Q: The target is a DUF1488 family protein from Gammaproteobacteria: MEEWTFDYDDHEYKINPRSIEFVGACNGNRYVFRVLASTLNDFFETADDRESAIDNYLENMDDIHRAAESVAAENEENEDSPHFYIEAEDLAEFC

The starting antibody Fv, numbered sequentially along each chain, is: VH: EVQLVQSGAEVKKPGESLKISCKGSGYKFKLYAIGWVRQMPGKGLEWMGIIRPLKSQTRYSPSFQGQVTISADKSISTAYLQWSSLKASDTAMYYCARGVGSRPRLRFWGQGTLVTVSS VL: DIQMTQSPSSLSASVGDRVTITCRASQSISKYLNWYQQKPGKAPKLLIYAASKLQSGVPSRFSGSGSGTDFTLTISSLQPEDFATYYCQQSYDPYITFGQGTKVEVK

Predicted complex (target, then binder):
């Protein structure tokens, strides 16, 4: 049985591409997840800027982490970081 | 340009069935939840429930659980609210509204469908 | 479920007045509170979300404040188009609830 943990403070805003990257741990391994800033801002219907993307992530973090678990269960990780991508359909399912 | 267009007004008798519709356009319908809101004449807004079209996940307000059915057809970008047996107390204006996330704010609303149930 | 109680149920005001409407939740809802305006025969319009964030296209005379259980909508200088009914709505609980409404009428 695999258990995921996500640290509240383990995320970072990136600019190439504009995104939030956050970290989950499973079976002693760290995995990086990416969600584009535009995906967050479009989905949550906020302005398309950095502050809005961060707010959208922080306010919906529990749901986004549940989406991340599902993505990791259904996909193979990339060899290089980011290991998984969170898309609009993943947000639509869990958020 | 996001639009929710509801089906027209209905005049029905108690015991009849009814299905009203809410068609979304100008956005990716399957990605956004549709909620239903009742407003009885001269009264406030009442939340009925929500559907996430992507996987047809529904959640009903306790007051409406078992009283109505919420559904959606992604292929035609349409959500539905239906009754198997109408009561006079179902007389109301019914709105659909587009929400997002499990904590929806309702920015986009349909024009409303007036349902009148009288003998 | 979470009960939302608005105060007052109605008020009379003149153009230019400062109008304050309150909304109280039966339990803490953090900042997950939205405000709507509804005019007769029209669908509601979102004004404020997340307690204090102004929706795009809404005039700056509207503002919201509060967190936890007590929330306030303020119209700094009432305009003729602001005579309407206002609703709060909590979005903390999946079982969403609205306040009963506050009607703002011409004095």
């Amino acid at each position: 049985m695999e258990e995921w943990t996500f640290d509240y403070d383990d995320h970072e805003y990136k600019i190439n591409p504009r995104s939030i990257e956050f970290v989950g741990a499973c079976n002693g391994n760290r995995y990086v997840f990416r969600v584009l800033a535009s995906t967050l801002n479009d989905f949550f219907e906020t302005a398309d800027d950095r502050e809005s993307a961060i707010d959208n992530y922080l306010e919906n973090m529990d749901d986004i982490h549940r989406a991340a678990e599902s993505v990791a269960a259904e996909n193979e990780e990339n060899e290089d970081s980011p290991h998984f991508y969170i898309e609009a359909e993943d947000l639509a399912e869990f958020c | 340009e996001v639009q929710l267009v509801q089906s027209g007004a209905e005049v029905k008798k108690p015991g009849e069935s009814l299905k009203i519709s809410c068609k979304g356009s100008g956005y990716k319908f399957k990605l956004y939840a549709i909620g239903w809101v009742r407003q009885m004449p001269g009264k406030g807004l009442e939340w009925m429930g929500i559907i996430r079209p992507l996987k047809s996940q529904t959640r009903y307000s306790p007051s409406f659980q078992g009283q109505v059915t919420i559904s959606a057809d992604k292929s035609i970008s349409t959500a539905y609210l239906q009754w198997s047996s109408l009561k006079a107390s179902d007389t109301a204006m019914y709105y659909c509204a587009r929400g997002v996330g499990s904590r929806p704010r309702l920015r986009f609303w349909g024009q409303g469908t007036l349902v009148t149930v009288s003998s | 479920d979470i009960q939302m109680t608005q105060s007052p149920s109605s008020l009379s005001a003149s153009v230019g007045d400062r109008v304050t409407i309150t909304c109280r939740a039966s339990q803490s809802i953090s900042k997950y509170l939205n405000w709507y305006q509804q005019k007769p025969g029209k669908a509601p319009k979102l004004l404020i979300y997340a307690a204090s964030k102004l929706q795009s296209g809404v005039p700056s005379r509207f503002s919201g404040s509060g967190s936890g259980t007590d929330f306030t909508l303020t119209i700094s200088s009432l305009q003729p188009e602001d005579f309407a009914t206002y609703y709060c709505q909590q979005s903390y609980d999946p079982y969403i609830t609205f306040g009963q409404g506050t009607k703002v009428e011409v004095k």

A: All structures and binding effects here are computed, not measured.

Q: The first round is heavy-chain L54I, in CDR-H2, where Leu54 rests against target Glu89. Tighter, looser, or the same binding?

A: Tighter, as predicted, so this becomes the reference. Ile54 reaches target Ala92 and Glu93 as well as Glu89, though light-chain Lys53 loses its salt bridge to target Asp55. The branched side chain probably fits this helical surface better.

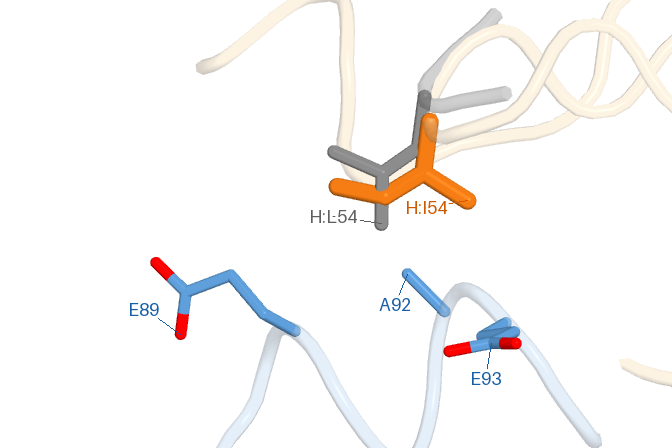
Heavy-chain L54I beside Glu89, Ala92 and Glu93, with the old side chain gray, the new orange and target residues blue. Each close-up shows one of several predicted models, with close polar atoms joined by dashes; the text goes by what most predictions agree on, which may be fewer bonds.

Q: Heavy-chain Q57N shortens a CDR-H2 glutamine that hydrogen-bonds to the backbone of target Glu93. Keep, cut, or indifferent?

A: Indifferent; predicted binding is about flat, and the reference stands. The shorter amide makes the same bond, which may be why. Heavy-chain Lys55 gains a salt bridge to target Glu74 without evident benefit.

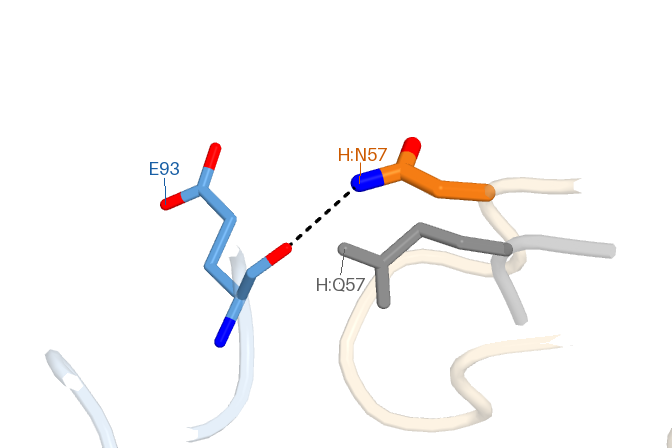
Heavy-chain Q57N beside target Glu93.

Q: Heavy-chain R52I comes with I54L. Arg52 hydrogen-bonds to the backbone of target Glu93 and Cys95, while Ile54 covers Glu89, Ala92 and Glu93. Does binding go down?

A: Yes, sharply in the prediction, and no reliable pose emerges. Leu54 was tolerated in the starting design, so suspicion falls on Ile52, whose side chain cannot donate hydrogen bonds.

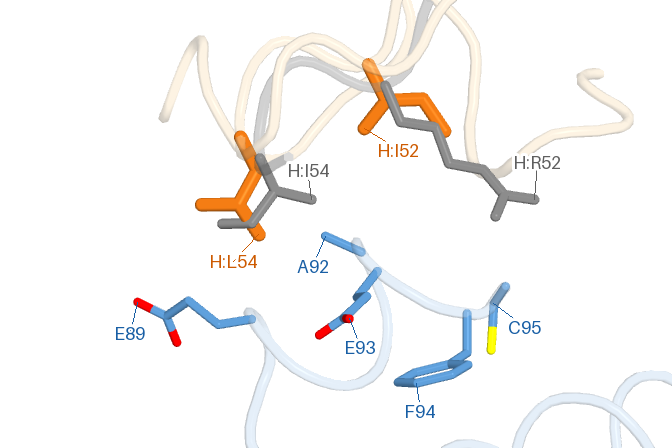
Heavy-chain R52I and I54L beside target Glu89 and Ala92 through Cys95.

Q: What is the verdict on heavy-chain I54M with G101N? Ile54 lies on that same helix, and Gly101 in CDR-H3 grazes target Phe43, Phe44 and Cys95.

A: Much looser in the model, with no trustworthy placement. Methionine may fit the helix poorly, or asparagine may crowd the loop; the pair cannot tell us which.

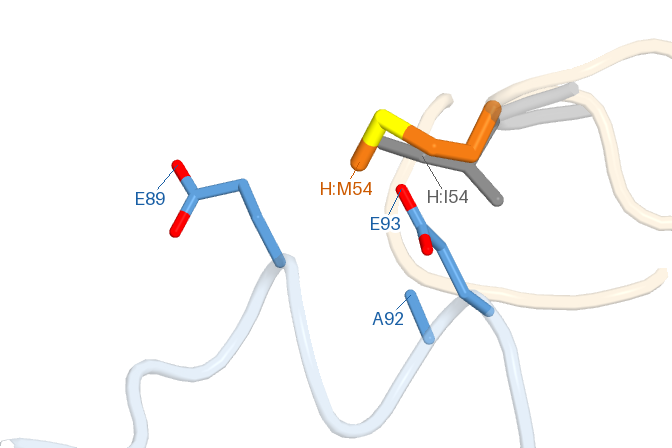
Heavy-chain I54M beside target Glu89, Ala92 and Glu93.

Q: What is the call on heavy-chain Y32F, in CDR-H1? Tyr32 hydrogen-bonds to the backbone of target Asp42 and leans on Phe43 and Glu45.

A: Indifferent; computed binding hardly moves, so the tyrosine stays. Phe32 retains only the Phe43 contact, suggesting that the ring matters more than the hydroxyl.

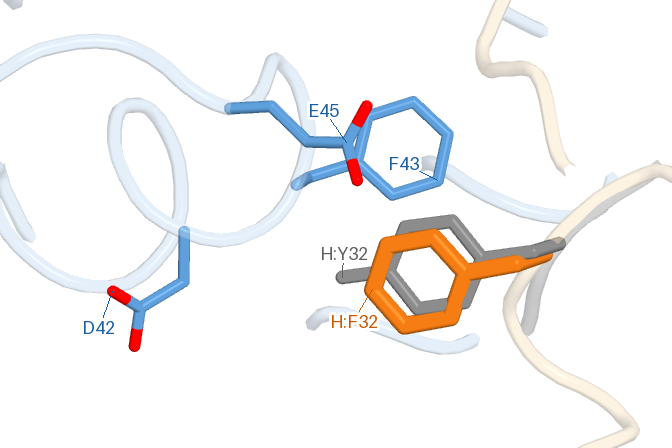
Heavy-chain Y32F beside target Asp42, Phe43 and Glu45.

Q: Heavy-chain Arg98, in CDR-H3, forms a salt bridge with target Glu45. After R98S, does binding fall?

A: Yes, it is predicted to fall steeply, and the pose becomes uncertain. Serine is short and neutral, so it probably leaves Glu45 without an important charge partner.

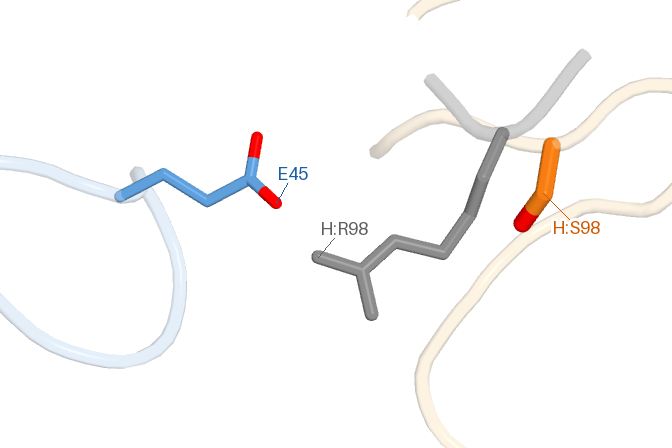
Heavy-chain R98S beside target Glu45.

Q: Heavy-chain I54N puts an amide where isoleucine meets target Glu89, Ala92 and Glu93. Tighter, looser, or the same?

A: Far looser by prediction, without a dependable pose. This spot seems to want a nonpolar group against the alanine and the glutamates' carbon stems.

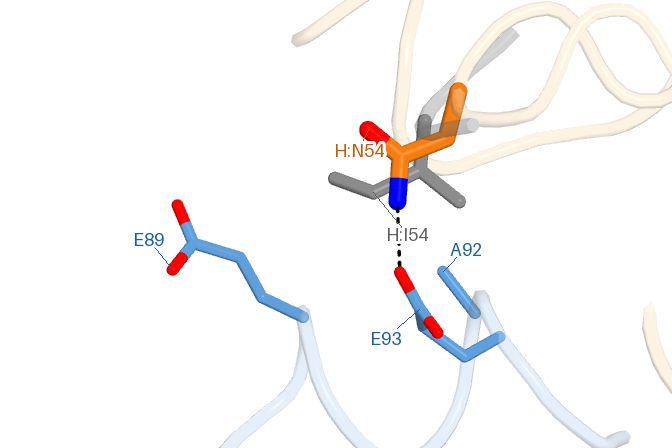
Heavy-chain I54N beside target Glu89, Ala92 and Glu93.

Q: Heavy-chain R52D replaces the arginine bonded to the backbone of target Glu93 and Cys95. Keep, cut, or indifferent?

A: Cut; modelled binding worsens greatly, and no convincing complex forms. Aspartate cannot donate those hydrogen bonds, and the acidic surroundings likely repel it.

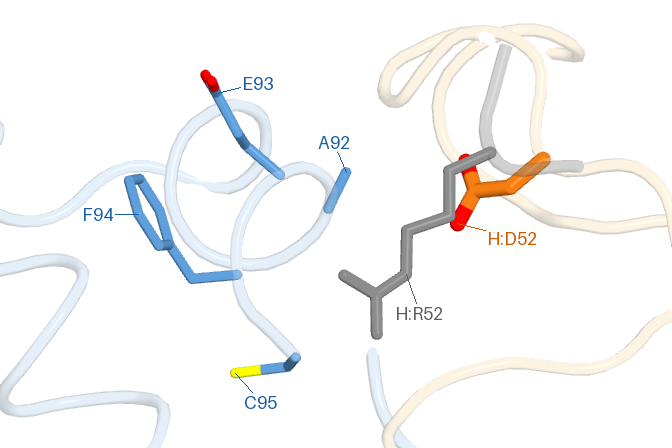
Heavy-chain R52D beside target Ala92 through Cys95.

Q: Heavy-chain Arg103, in CDR-H3, only brushes target Glu59 and Asn60. Does R103H lower binding?

A: No, predicted binding goes up instead, making this the reference. His103 just skims Glu59. Heavy-chain Lys55 gains a salt bridge to target Glu74, while heavy-chain Arg105 loses its bond to the target's Phe44 backbone. These contacts do not clearly explain the gain.

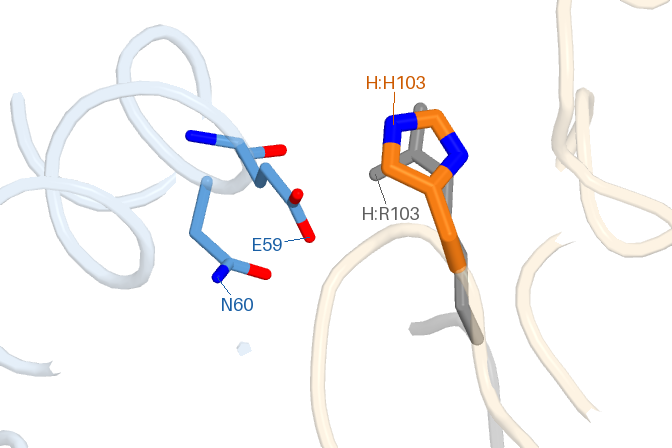
Heavy-chain R103H beside target Glu59 and Asn60.

Q: What is the verdict on heavy-chain L31V, in CDR-H1, where leucine nestles against target Ala88, Glu89 and Ala92?

A: Much looser, the model predicts. Val31 touches target Phe43 and Ala92 but leaves Ala88 and Glu89, and heavy-chain Arg107 loses a salt bridge to target Glu45. Valine is probably too short to span the patch.

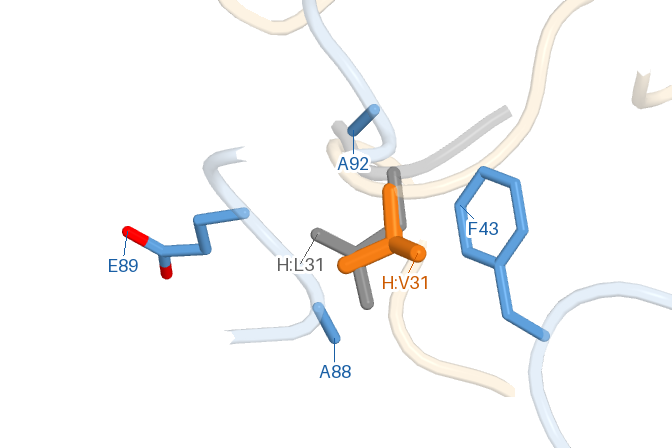
Heavy-chain L31V beside target Phe43, Ala88, Glu89 and Ala92.

Q: What is the call on heavy-chain Q57N with R98K? Gln57 bonds to the backbone of target Glu93, and Arg98 pairs with target Glu45.

A: Keep; predicted binding improves, and both enter the reference. Lys98 preserves the salt bridge, while Asn57 now hardly meets Glu93. Heavy-chain Arg52 settles against target Phe94, and heavy-chain Arg107 lets go of Glu45. Q57N was neutral earlier, which hints at the lysine, but R98K is not tested alone.

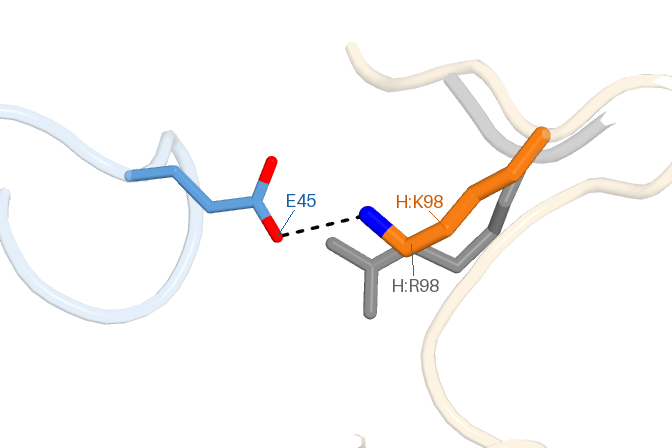
Heavy-chain R98K beside target Glu45.

Q: Heavy-chain Arg52 now lies against target Phe94 and bonds to the Cys95 backbone. Does binding drop with R52L?

A: Yes, heavily in the prediction, with no credible pose. Like isoleucine and aspartate, leucine lacks arginine's reach, positive charge and hydrogen-bond donors, so nonpolar bulk alone seems insufficient.

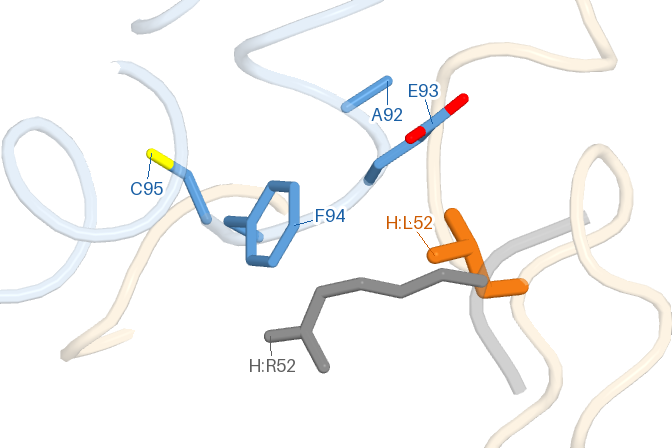
Heavy-chain R52L beside target Ala92 through Cys95.

Q: Heavy-chain G101S adds a side chain where glycine lightly touches target Phe44, Asn60 and Cys95. Tighter, looser, or the same?

A: Far looser, as computed. Ser101 presses on Phe44, but neighboring heavy-chain Val100 loses target Phe43. The loop may need glycine's small size or backbone freedom, which would also fit the earlier result with asparagine.

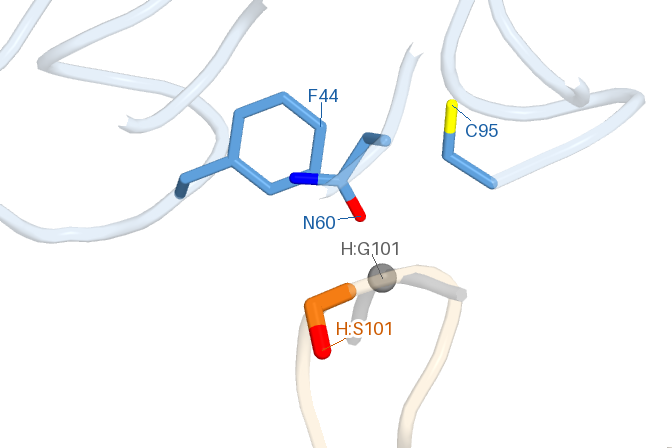
Heavy-chain G101S beside target Phe44, Asn60 and Cys95.

Q: Heavy-chain Ser102, in CDR-H3, sits against target Asn60 and hydrogen-bonds to it and Asp63. Is S102W keep, cut, or indifferent?

A: Cut; expected binding is much worse. Trp102 loses those bonds and only grazes target Cys95. Contacts shift widely, with heavy-chain Arg52 leaving target Phe94 and heavy-chain Ile54 leaving target Glu93. The large ring probably cannot fit serine's polar niche.

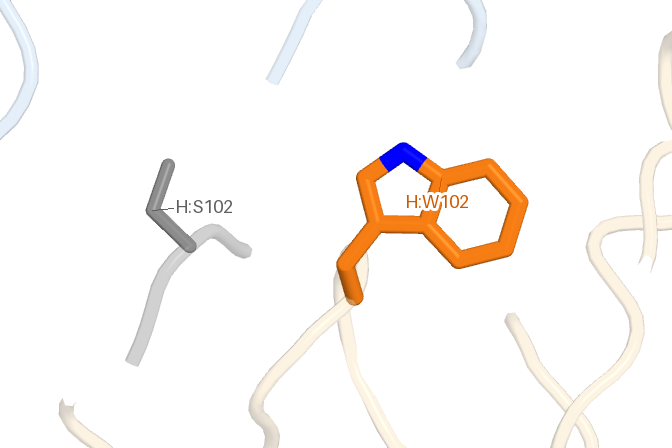
Heavy-chain S102W, with the old binder overlaid on the new pose and no target residue near enough to draw.

Q: Heavy-chain L31F comes with light-chain Y32R. Leu31 covers target Ala88, Glu89 and Ala92; the tyrosine, in CDR-L1, rests on target Glu59 and hydrogen-bonds to it. Does binding go down?

A: Yes, it is predicted to decline. Phe31 keeps leucine's partners, and Arg32 still lies against Glu59, bonding to its backbone without a salt bridge. Despite some gains elsewhere, heavy-chain Lys30 loses its salt bridge to target Glu89 and heavy-chain Val100 leaves target Phe43. Either swap could be unsettling the fit.

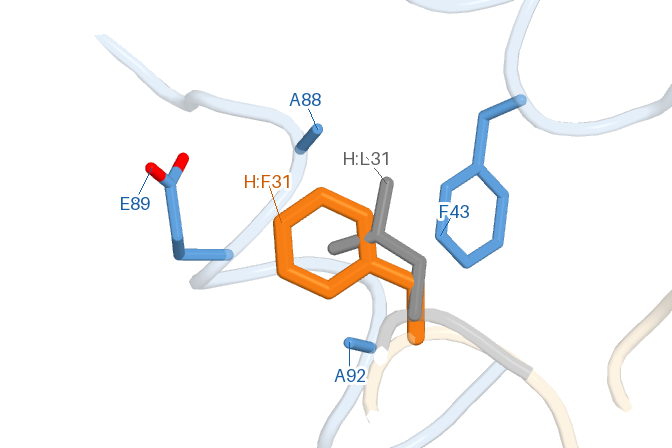
Heavy-chain L31F beside target Phe43, Ala88, Glu89 and Ala92.

Q: What is the verdict on heavy-chain V100I, where the CDR-H3 valine sits on target Phe43 and Phe44?

A: About the same in the prediction, so valine stays. Ile100 holds Phe44 and trades Phe43 for Glu45. Heavy-chain Arg105 regains the target's Phe44 backbone, while light-chain Tyr32 loses its hydrogen bond to target Glu59. The gains and losses may cancel.

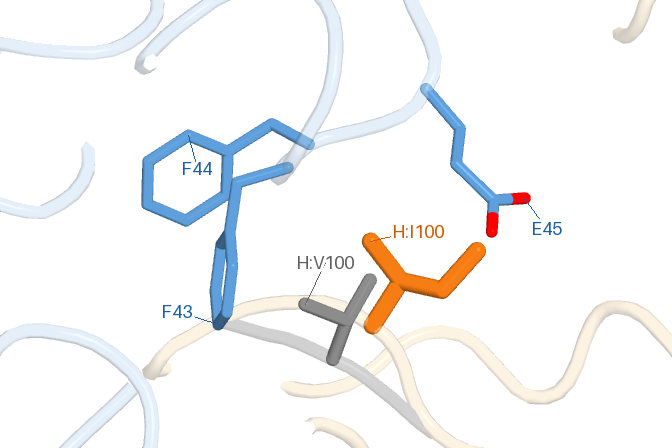
Heavy-chain V100I beside target Phe43, Phe44 and Glu45.

Q: What is the call on heavy-chain Y32S with light-chain Y32R? The heavy-chain tyrosine bonds to the backbone of target Asp42 and Phe43 and leans on Phe43 and Glu45. The light-chain one rests on and bonds to target Glu59.

A: Cut; predicted binding worsens sharply. Ser32 makes no lasting contact, Arg32 keeps only a bond to the Glu59 backbone, and light-chain Lys31 loses its salt bridge to Glu59. Losing the heavy-chain ring plausibly hurts, since phenylalanine was tolerated there, but neither swap is isolated.

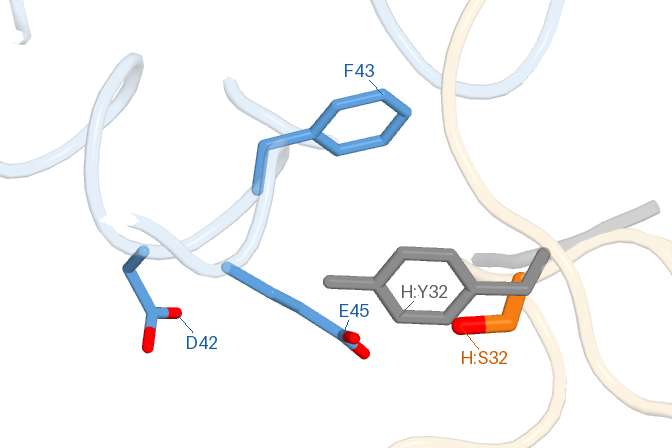
Heavy-chain Y32S beside target Asp42, Phe43 and Glu45.

Q: Which design is best overall?

A: The reference carrying heavy-chain L54I, Q57N, R98K and R103H. It is predicted to bind far better than the start, with a confidently modelled interface: VH: EVQLVQSGAEVKKPGESLKISCKGSGYKFKLYAIGWVRQMPGKGLEWMGIIRPIKSNTRYSPSFQGQVTISADKSISTAYLQWSSLKASDTAMYYCAKGVGSHPRLRFWGQGTLVTVSS VL: DIQMTQSPSSLSASVGDRVTITCRASQSISKYLNWYQQKPGKAPKLLIYAASKLQSGVPSRFSGSGSGTDFTLTISSLQPEDFATYYCQQSYDPYITFGQGTKVEVK

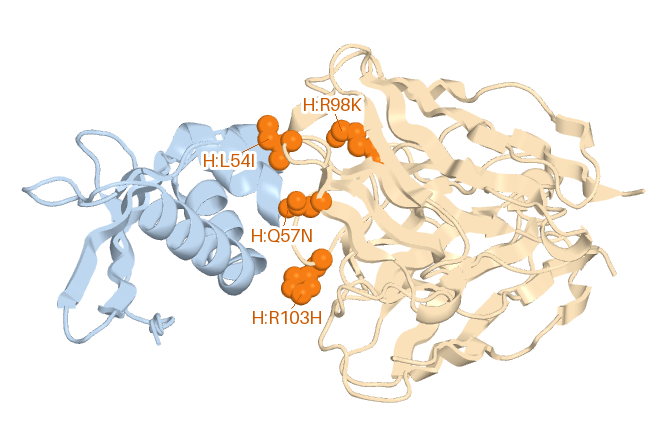
The final complex, with the target pale blue, the binder pale orange and changed side chains as orange spheres.

Q: What does this target want from a binder?

A: The predictions favor positive charges facing its acidic surface: heavy-chain Lys98 at target Glu45, heavy-chain Lys30 at Glu89, heavy-chain Lys55 at Glu74 and Glu93, and light-chain Lys31 at Glu59, alongside light-chain Tyr32. Of these lysine positions, only 98 is probed directly. Heavy-chain Arg52, against target Phe94 and the Cys95 backbone, tolerates none of the replacements tried.

They also favor well-sized nonpolar groups: heavy-chain Leu31 and Ile54 on the target helix from Ala88 to Glu93, an aromatic ring at heavy-chain 32 against target Phe43, and valine or isoleucine at heavy-chain 100 against target Phe44. Heavy-chain Gly101 and Ser102 are best left small, with the serine bonding to target Asn60 and Asp63.

On the heavy chain, the predictions argue against removing the positive charge at 52 or 98, shortening Leu31, putting a polar amide at 54, or adding bulk at 101 or 102.